Substitutions in a minibinder against heavy metal-binding protein HIP

The target is heavy metal-binding protein HIP, from Ostreidae.

Target sequence: MSKDLPANVATPHHVLIFDAVRTNIGNAYHSSTGVFIAPETGVYVFIWSFMNGAGAYHSTQLMVNTAEWGIVHAHSSSASFMQSTGVVVVYVNKGNDVFVKTSDSSNGIVISNMYGKTMFAGWKLH

Starting minibinder: SIIAMMQMMLNNAEMNKAELAKDGDMDPEDEAELNAALEQMRKAIKKAKAGKSEKEREKQLMENIKAFLKYQKVFEEAMEKKEAKKAAKHQ

Modelled complex:
């Protein structure tokens, strides 16, 4: 995300599109949809990071197709921002869709500006 | 790169610890455990930077993830203690 995701857009079940994407494998991340499509079967590390605005609460889920493999609950105090990071190590089949979405409990701003940018990494280990 | 991912996890953990510690109410035992996990992450990054192969960097990434997950567990417990103290103070 190249701009802050405002509170009225950061609603439940929203697919997050990340500003900085890092991967060791092909051109797998599709920035128009926010979906990483696994080009090879194997064990992957997926890492996603974002900063909550002051007073924001976001639960973000890492999905492989329709299955949740990881979740991060992030809550910023009213006076501060919090950088939140999720990490999942998971076996993925070629062609699986991997993406991060907000869950049922999301409110407030996701920061994507000079204070912090969102980052997604998909890294094949084996 | 692997090192960039490792550094981002460390930076996130350090920022969050600084926010948790702002009011000076952190349980000393929790702070020691958080600091130990952060040091494990720093060591893994140092070894990854010195590594001569991508396989060695992947090994250090896994060590960094282990330390980060330990950090997260202690961090969550420390957050709960801080919120419990805050609630008790208002009763």
């Amino acid at each position: 995300m190249s701009k802050d995701l405002p509170a009225n857009v950061a609603t439940p079940h929203h697919v997050l599109i990340f500003d900085a994407v890092r991967t060791n494998i092909g051109n797998a991340y599709h920035s128009s949809t926010g979906v990483f499509i696994a080009p090879e079967t194997g064990v992957y590390v997926f890492i996603w990071s974002f900063m909550n605005g002051a007073g924001a609460y976001h639960s973000t889920q890492l999905m492989v197709n329709t299955a949740e493999w990881g979740i991060v609950h992030a809550h910023s105090s009213s006076a501060s921002f919090m950088q939140s990071t999720g990490v999942v190590v998971v076996y993925v089949n070629k062609g699986n869709d991997v993406f991060v979405k907000t869950s049922d409990s999301s409110n407030g701003i996701v920061i994507s500006n000079m204070y912090g940018k969102t980052m997604f990494a998909g890294w094949k280990l084996h | 790169s692997i090192i960039a991912m490792m550094q981002m996890m460390l930076n996130n953990a350090e920022m969050n610890k600084a926010e948790l510690a702002k009011d000076g109410d952190m349980d000393p035992e929790d702070e020691a455990e958080l600091n130990a996990a952060l040091e494990q992450m720093r060591k893994a990054i140092k070894k990854a930077k010195a590594g001569k192969s991508e396989k060695e960097r992947e090994k250090q990434l896994m060590e960094n993830i282990k330390a980060f997950l330990k950090y997260q567990k202690v961090f969550e417990e420390a957050m709960e203690k801080k919120e419990a103290k805050k609630a008790a103070k208002h009763q």

Every structure and binding outcome here is a computational prediction, and none has been measured in an assay.

We begin with M9N+F75L, which is predicted to diminish binding relative to the starting design. Binder M9, in helix 1, grazes target I47, T85 and V87, while binder F75, in helix 3, brushes target M82. The candidate cannot be placed reliably on the target. A polar asparagine may suit that largely greasy patch poorly, but either substitution could be responsible.

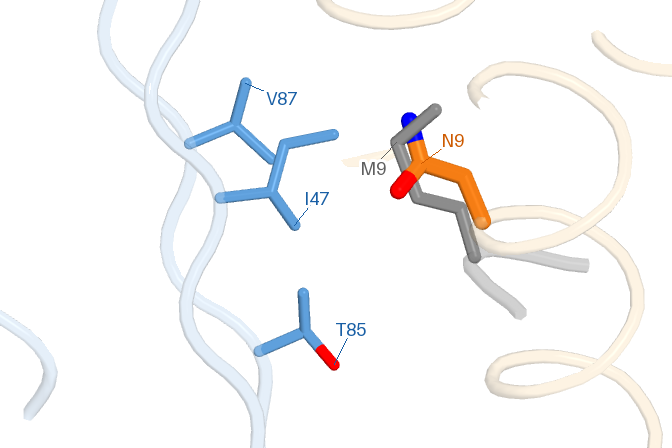
M9N beside target I47, T85 and V87, with the old side chain gray, the new one orange and target residues blue. In every panel, a dashed line is a polar contact in that particular model; the text follows the consensus of the predictions, so the two can differ.

With M9R+M15R+E58A, predicted binding is also weaker. Two arginines enter helix 1, one replacing a methionine that rests on target M51, and helix 3 loses a glutamate that skims target W123, K124 and L125. No dependable binding arrangement emerges. Putting charges against nonpolar surface is a plausible cost, and the starting design remains the running best.

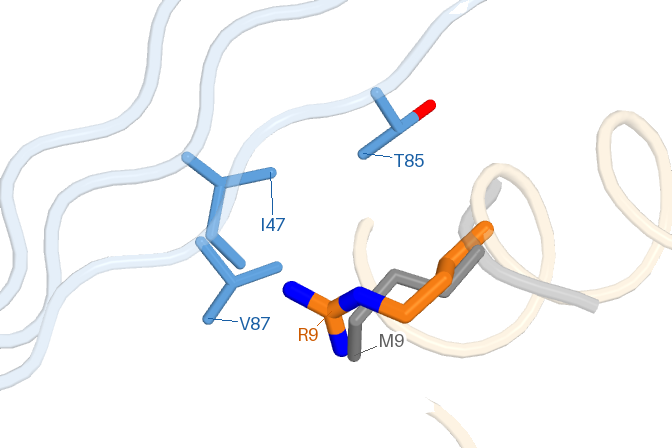
M9R near target I47, T85 and V87, with the candidate laid onto the earlier design's pose.

Next comes N16I alone, and computed binding goes down. Binder N16, in helix 1, hydrogen-bonds to the backbone of target Q83. Isoleucine's side chain cannot make that bond, a likely reason for the decline, although the candidate's placement is uncertain.

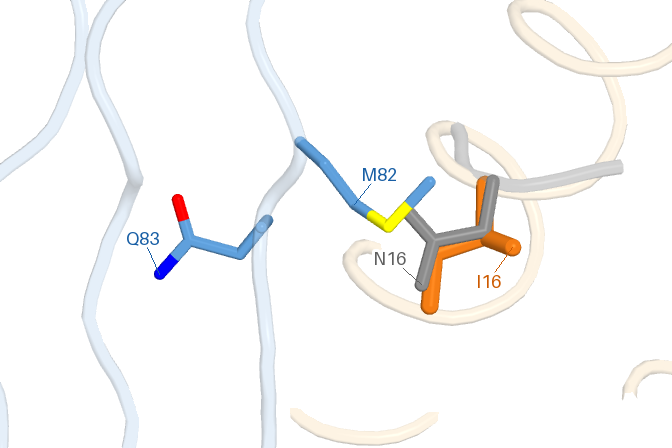
N16I near target M82 and Q83, with the candidate overlaid on the earlier design's pose.

A4Y is predicted to boost binding. The small alanine in helix 1 has no lasting contact with the target, whereas tyrosine reaches target R22 and lies against it. Aromatic rings pair well with arginine's long chain and flat charged end, which probably explains the gain. This candidate becomes the running best.

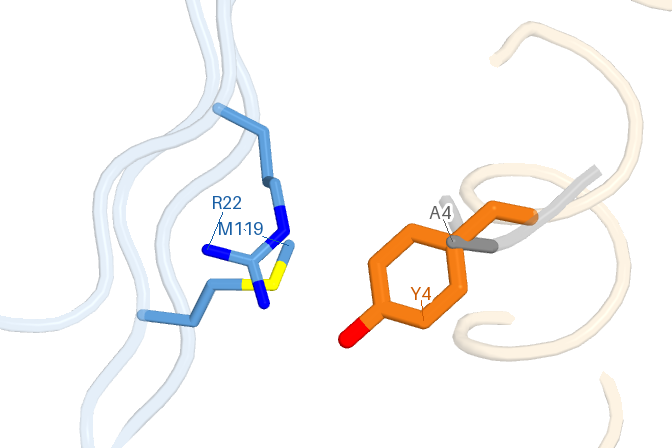
A4Y with target R22 and M119.

For N16Q+E19L, predicted affinity is lower, so neither substitution is kept. Glutamine retains an amide, but its extra length may spoil the hydrogen bond to the backbone of target Q83. Leucine replaces a helix 1 glutamate at the edge of the target loop holding A79, S80 and F81. The modelled complex is too uncertain to show what either new side chain does.

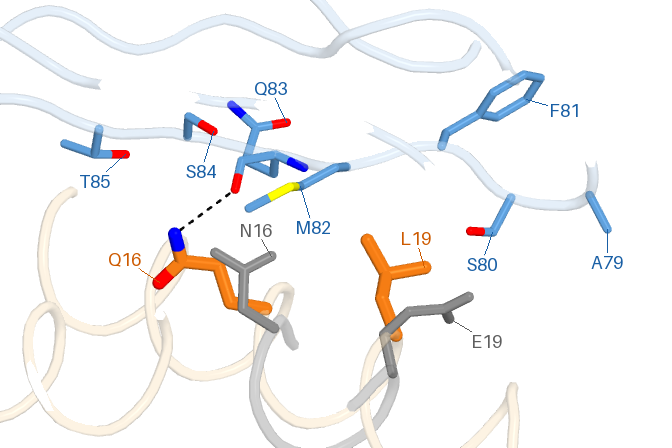
N16Q+E19L beside the target stretch from A79 to T85.

Now take M15F+K82H, where computed binding goes up. In the running best, binder M15 no longer holds a steady contact, and phenylalanine restores the packing against target M51. Binder position 82, in helix 3, engages nothing consistently before or after. A rigid ring against methionine seems the likelier contributor, though the two substitutions are not tested apart. Both carry forward.

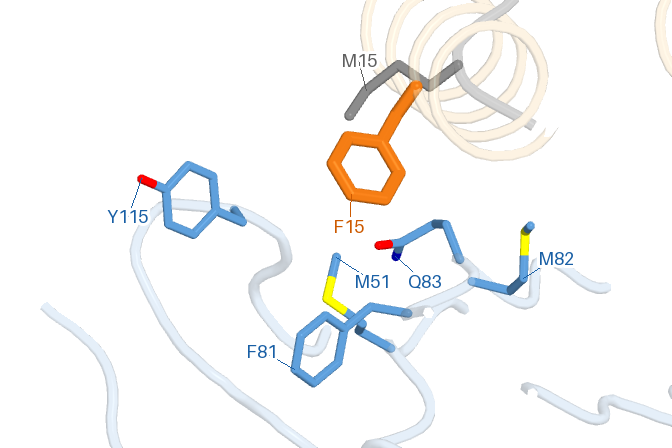
M15F among target M51, F81, M82, Q83 and Y115.

D23G+F75M gives weaker predicted binding. Binder F75 by now sits against target M82, and methionine fails to keep that contact. Binder N16 and E19 also lose their packing against target M82, while glycine in the binder's loop gives up a faint touch on target S80. Looser packing or a floppier loop could each matter, and the running best stands.

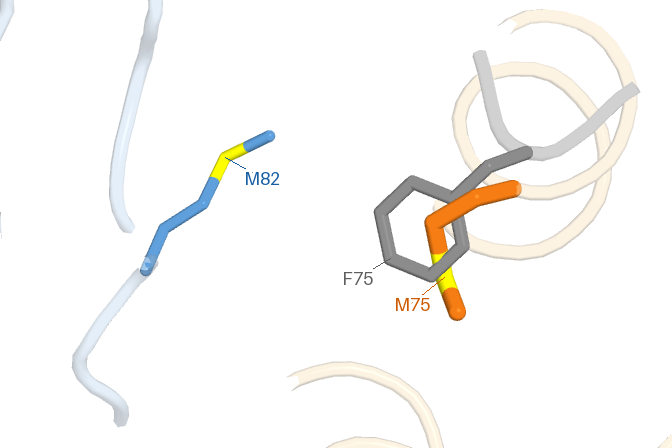
F75M next to target M82.

Predicted affinity is higher with N12D+E54I. In helix 1, aspartate keeps asparagine's packing against target Q83 and its hydrogen bond to target T85, and adds a bond to target S49. A carboxylate is a natural partner for those hydroxyl groups. In helix 3, glutamate only grazes target W123, but isoleucine settles against target W123 and H126, and binder E58 gains a hydrogen bond to that tryptophan. Either site may contribute, and both substitutions join the running best.

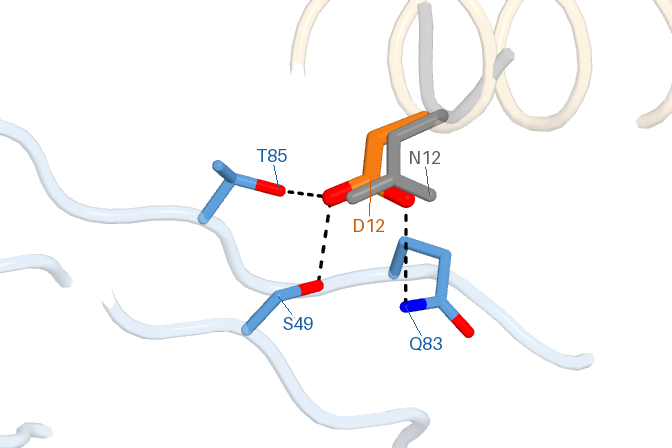
N12D with target S49, Q83 and T85.

D23T+I65Y+F75W is predicted to diminish binding sharply, and leaves no trustworthy placement. Beforehand, binder I65 in helix 3 fits against target V45 and V87, binder F75 meets target M82, and binder D23 skims target S77 and S80. The bulkier tyrosine and tryptophan may overcrowd their sites, though we cannot single out a cause.

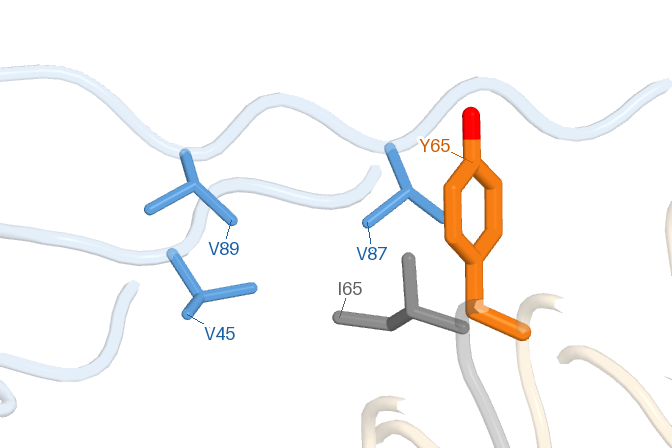
I65Y facing target V45, V87 and V89.

With N64T+Q91H, computed binding goes down. Neither binder position, one in helix 3 and one at the chain's end, holds a stable target contact before or after, and binder M5 even gains packing against target V45. The contacts do not explain this result, and the pair is dropped.

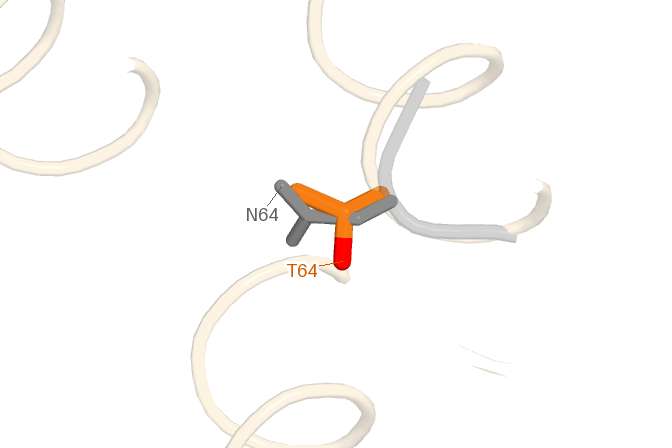
N64T, with no target residue close enough to be drawn.

I54F makes predicted binding much weaker. Isoleucine nestles against target W123 and H126, whereas phenylalanine merely brushes target L125. Nearby, binder E58 loses its hydrogen bonds to target W123 and the H126 backbone, along with its packing against that histidine. Both side chains at position 54 are hydrophobic, so shape appears to matter, and isoleucine stays.

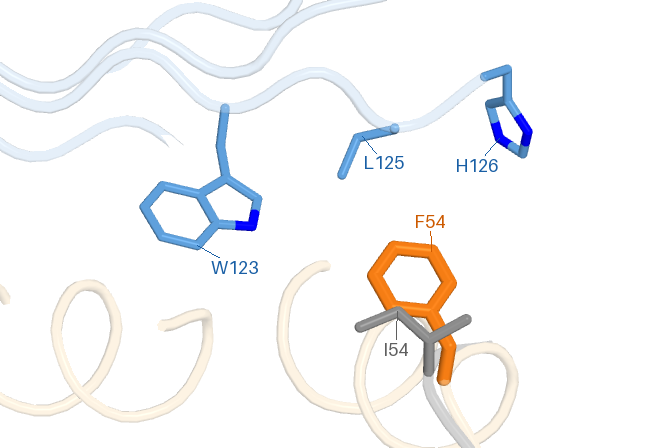
I54F beside target W123, L125 and H126.

L20K leaves predicted affinity essentially unchanged. Leucine in helix 1 has only a glancing contact with target M82, and lysine has no steady partner. Binder E19 also slips off that methionine, suggesting that these contacts count for little. The running best keeps its leucine.

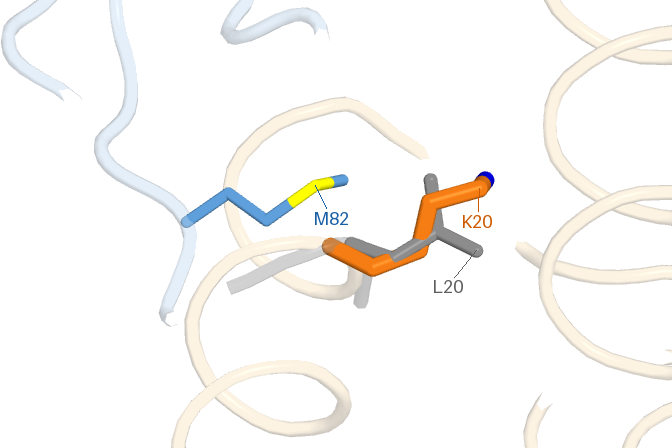
L20K near target M82.

With E58M, computed binding goes down steeply. The binder's glutamate hydrogen-bonds to target W123 and H126, including the histidine's backbone, and lies against target L125 and H126. Methionine keeps only the packing against the leucine. Binder I54 also loses target H126, and binder M62 loses target V89. The polar bonds seem to anchor this part of helix 3, and glutamate is retained.

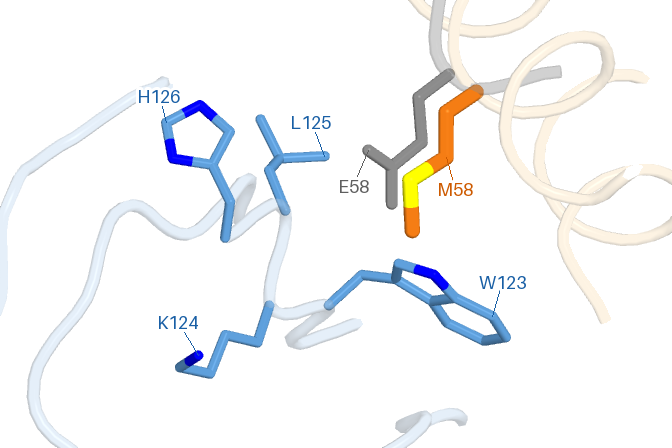
E58M with target W123, K124, L125 and H126.

For M6A+E83H+K86E, predicted binding is stronger. Binder E83, late in helix 3, hardly reaches target S77, while histidine rests against target H75 and hydrogen-bonds to its backbone. Binder positions 6 and 86 have no persistent target contact in either form, and binder E19 loses its packing against target M82. The histidine offers the most visible explanation, but its effect is not isolated. All three substitutions enter the running best.

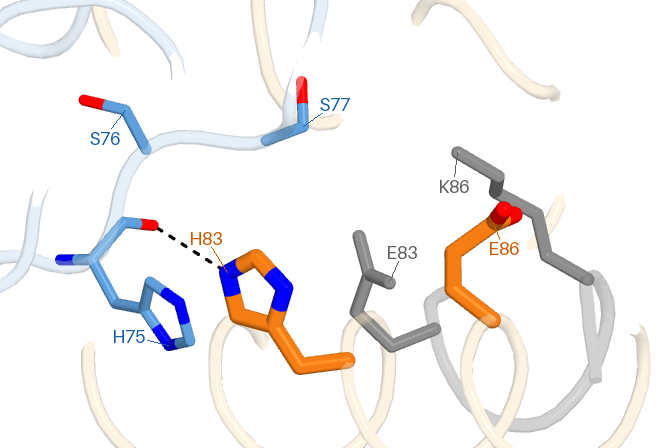
E83H+K86E with target H75, S76 and S77.

Predicted affinity is far lower for Y4E+M62W. In the running best, binder Y4 both hydrogen-bonds to and leans on target R22, and binder M62 in helix 3 meets target V89. The candidate has no reliable bound arrangement. Glutamate may be a poor replacement for the ring despite complementing arginine's charge, or tryptophan may be too large for its site.

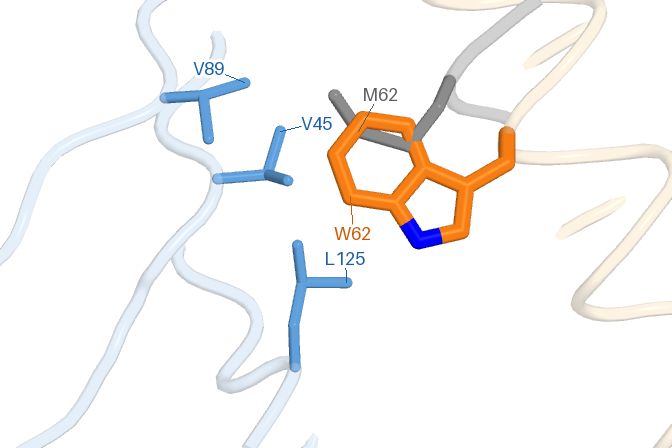
M62W near target V45, V89 and L125.

E19V+E58L+F68I is predicted to diminish binding greatly, and its position on the target is unresolved. Leucine cannot supply the hydrogen bonds of binder E58, and isoleucine removes the helix 3 ring that covers target T85 and V87. Binder E19 only skirts target S80 and F81. The result agrees with E58M, though the other substitutions may add to the loss.

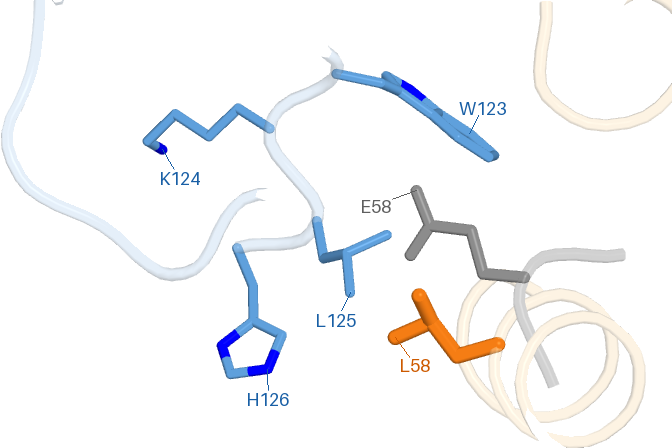
E58L beside target W123, K124, L125 and H126.

With M8E+E58I, predicted binding is much weaker. Binder position 8, in helix 1, lies against target M119 as either methionine or glutamate. Isoleucine at binder position 58 loses the hydrogen bonds and just grazes target L125, while binder I54 comes away from target W123. Losing the glutamate anchor is again the likely cause, although a cost from M8E cannot be excluded.

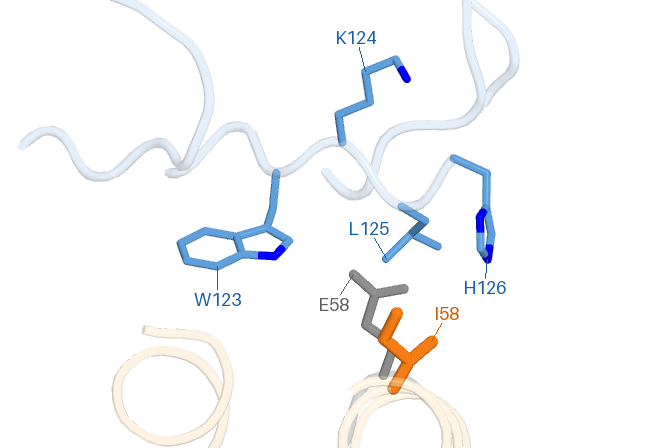
E58I alongside target W123, K124, L125 and H126.

The best design overall carries A4Y+M6A+N12D+M15F+E54I+K82H+E83H+K86E. Its predicted binding is far stronger than the starting design's, and its interface is modelled with confidence.

Final sequence: SIIYMAQMMLNDAEFNKAELAKDGDMDPEDEAELNAALEQMRKAIKKAKAGKSIKEREKQLMENIKAFLKYQKVFEEAMEKHHAKEAAKHQ

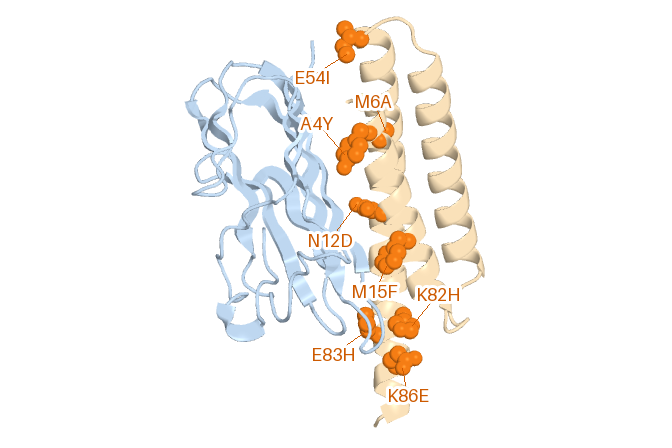
The whole final complex, with the target pale blue, the binder pale orange and side chains that differ from the start as orange spheres.

So what does this target want from a binder? The predictions favor hydrophobic side chains laid across its strands. From binder helix 1, I2, M5, M8 and M9 together cover target I47, M119, A121 and W123. From binder helix 3, M62, I65, F68 and L69 cover target V45, T85, V87 and V89, while binder F75 and M79 meet target M82.

Around that core, single substitutions give the clearest support for four binder residues: tyrosine at 4 against target R22, asparagine at 16 bonding to the target Q83 backbone, and branched isoleucine at 54 with hydrogen-bonding glutamate at 58, both meeting target W123 and H126. Combined substitutions also favor aspartate at binder position 12 for target S49 and T85, phenylalanine at 15 for target M51 and F81, and histidine at 83 for target H75.

The predictions argue against nonpolar replacements at binder positions 16 and 58, and against phenylalanine at 54. More tentatively, since these substitutions come only in groups, they favor keeping polar or charged side chains away from binder positions 9 and 15, preserving the rings at 4, 68 and 75, and avoiding bulky aromatics at 62 and 65.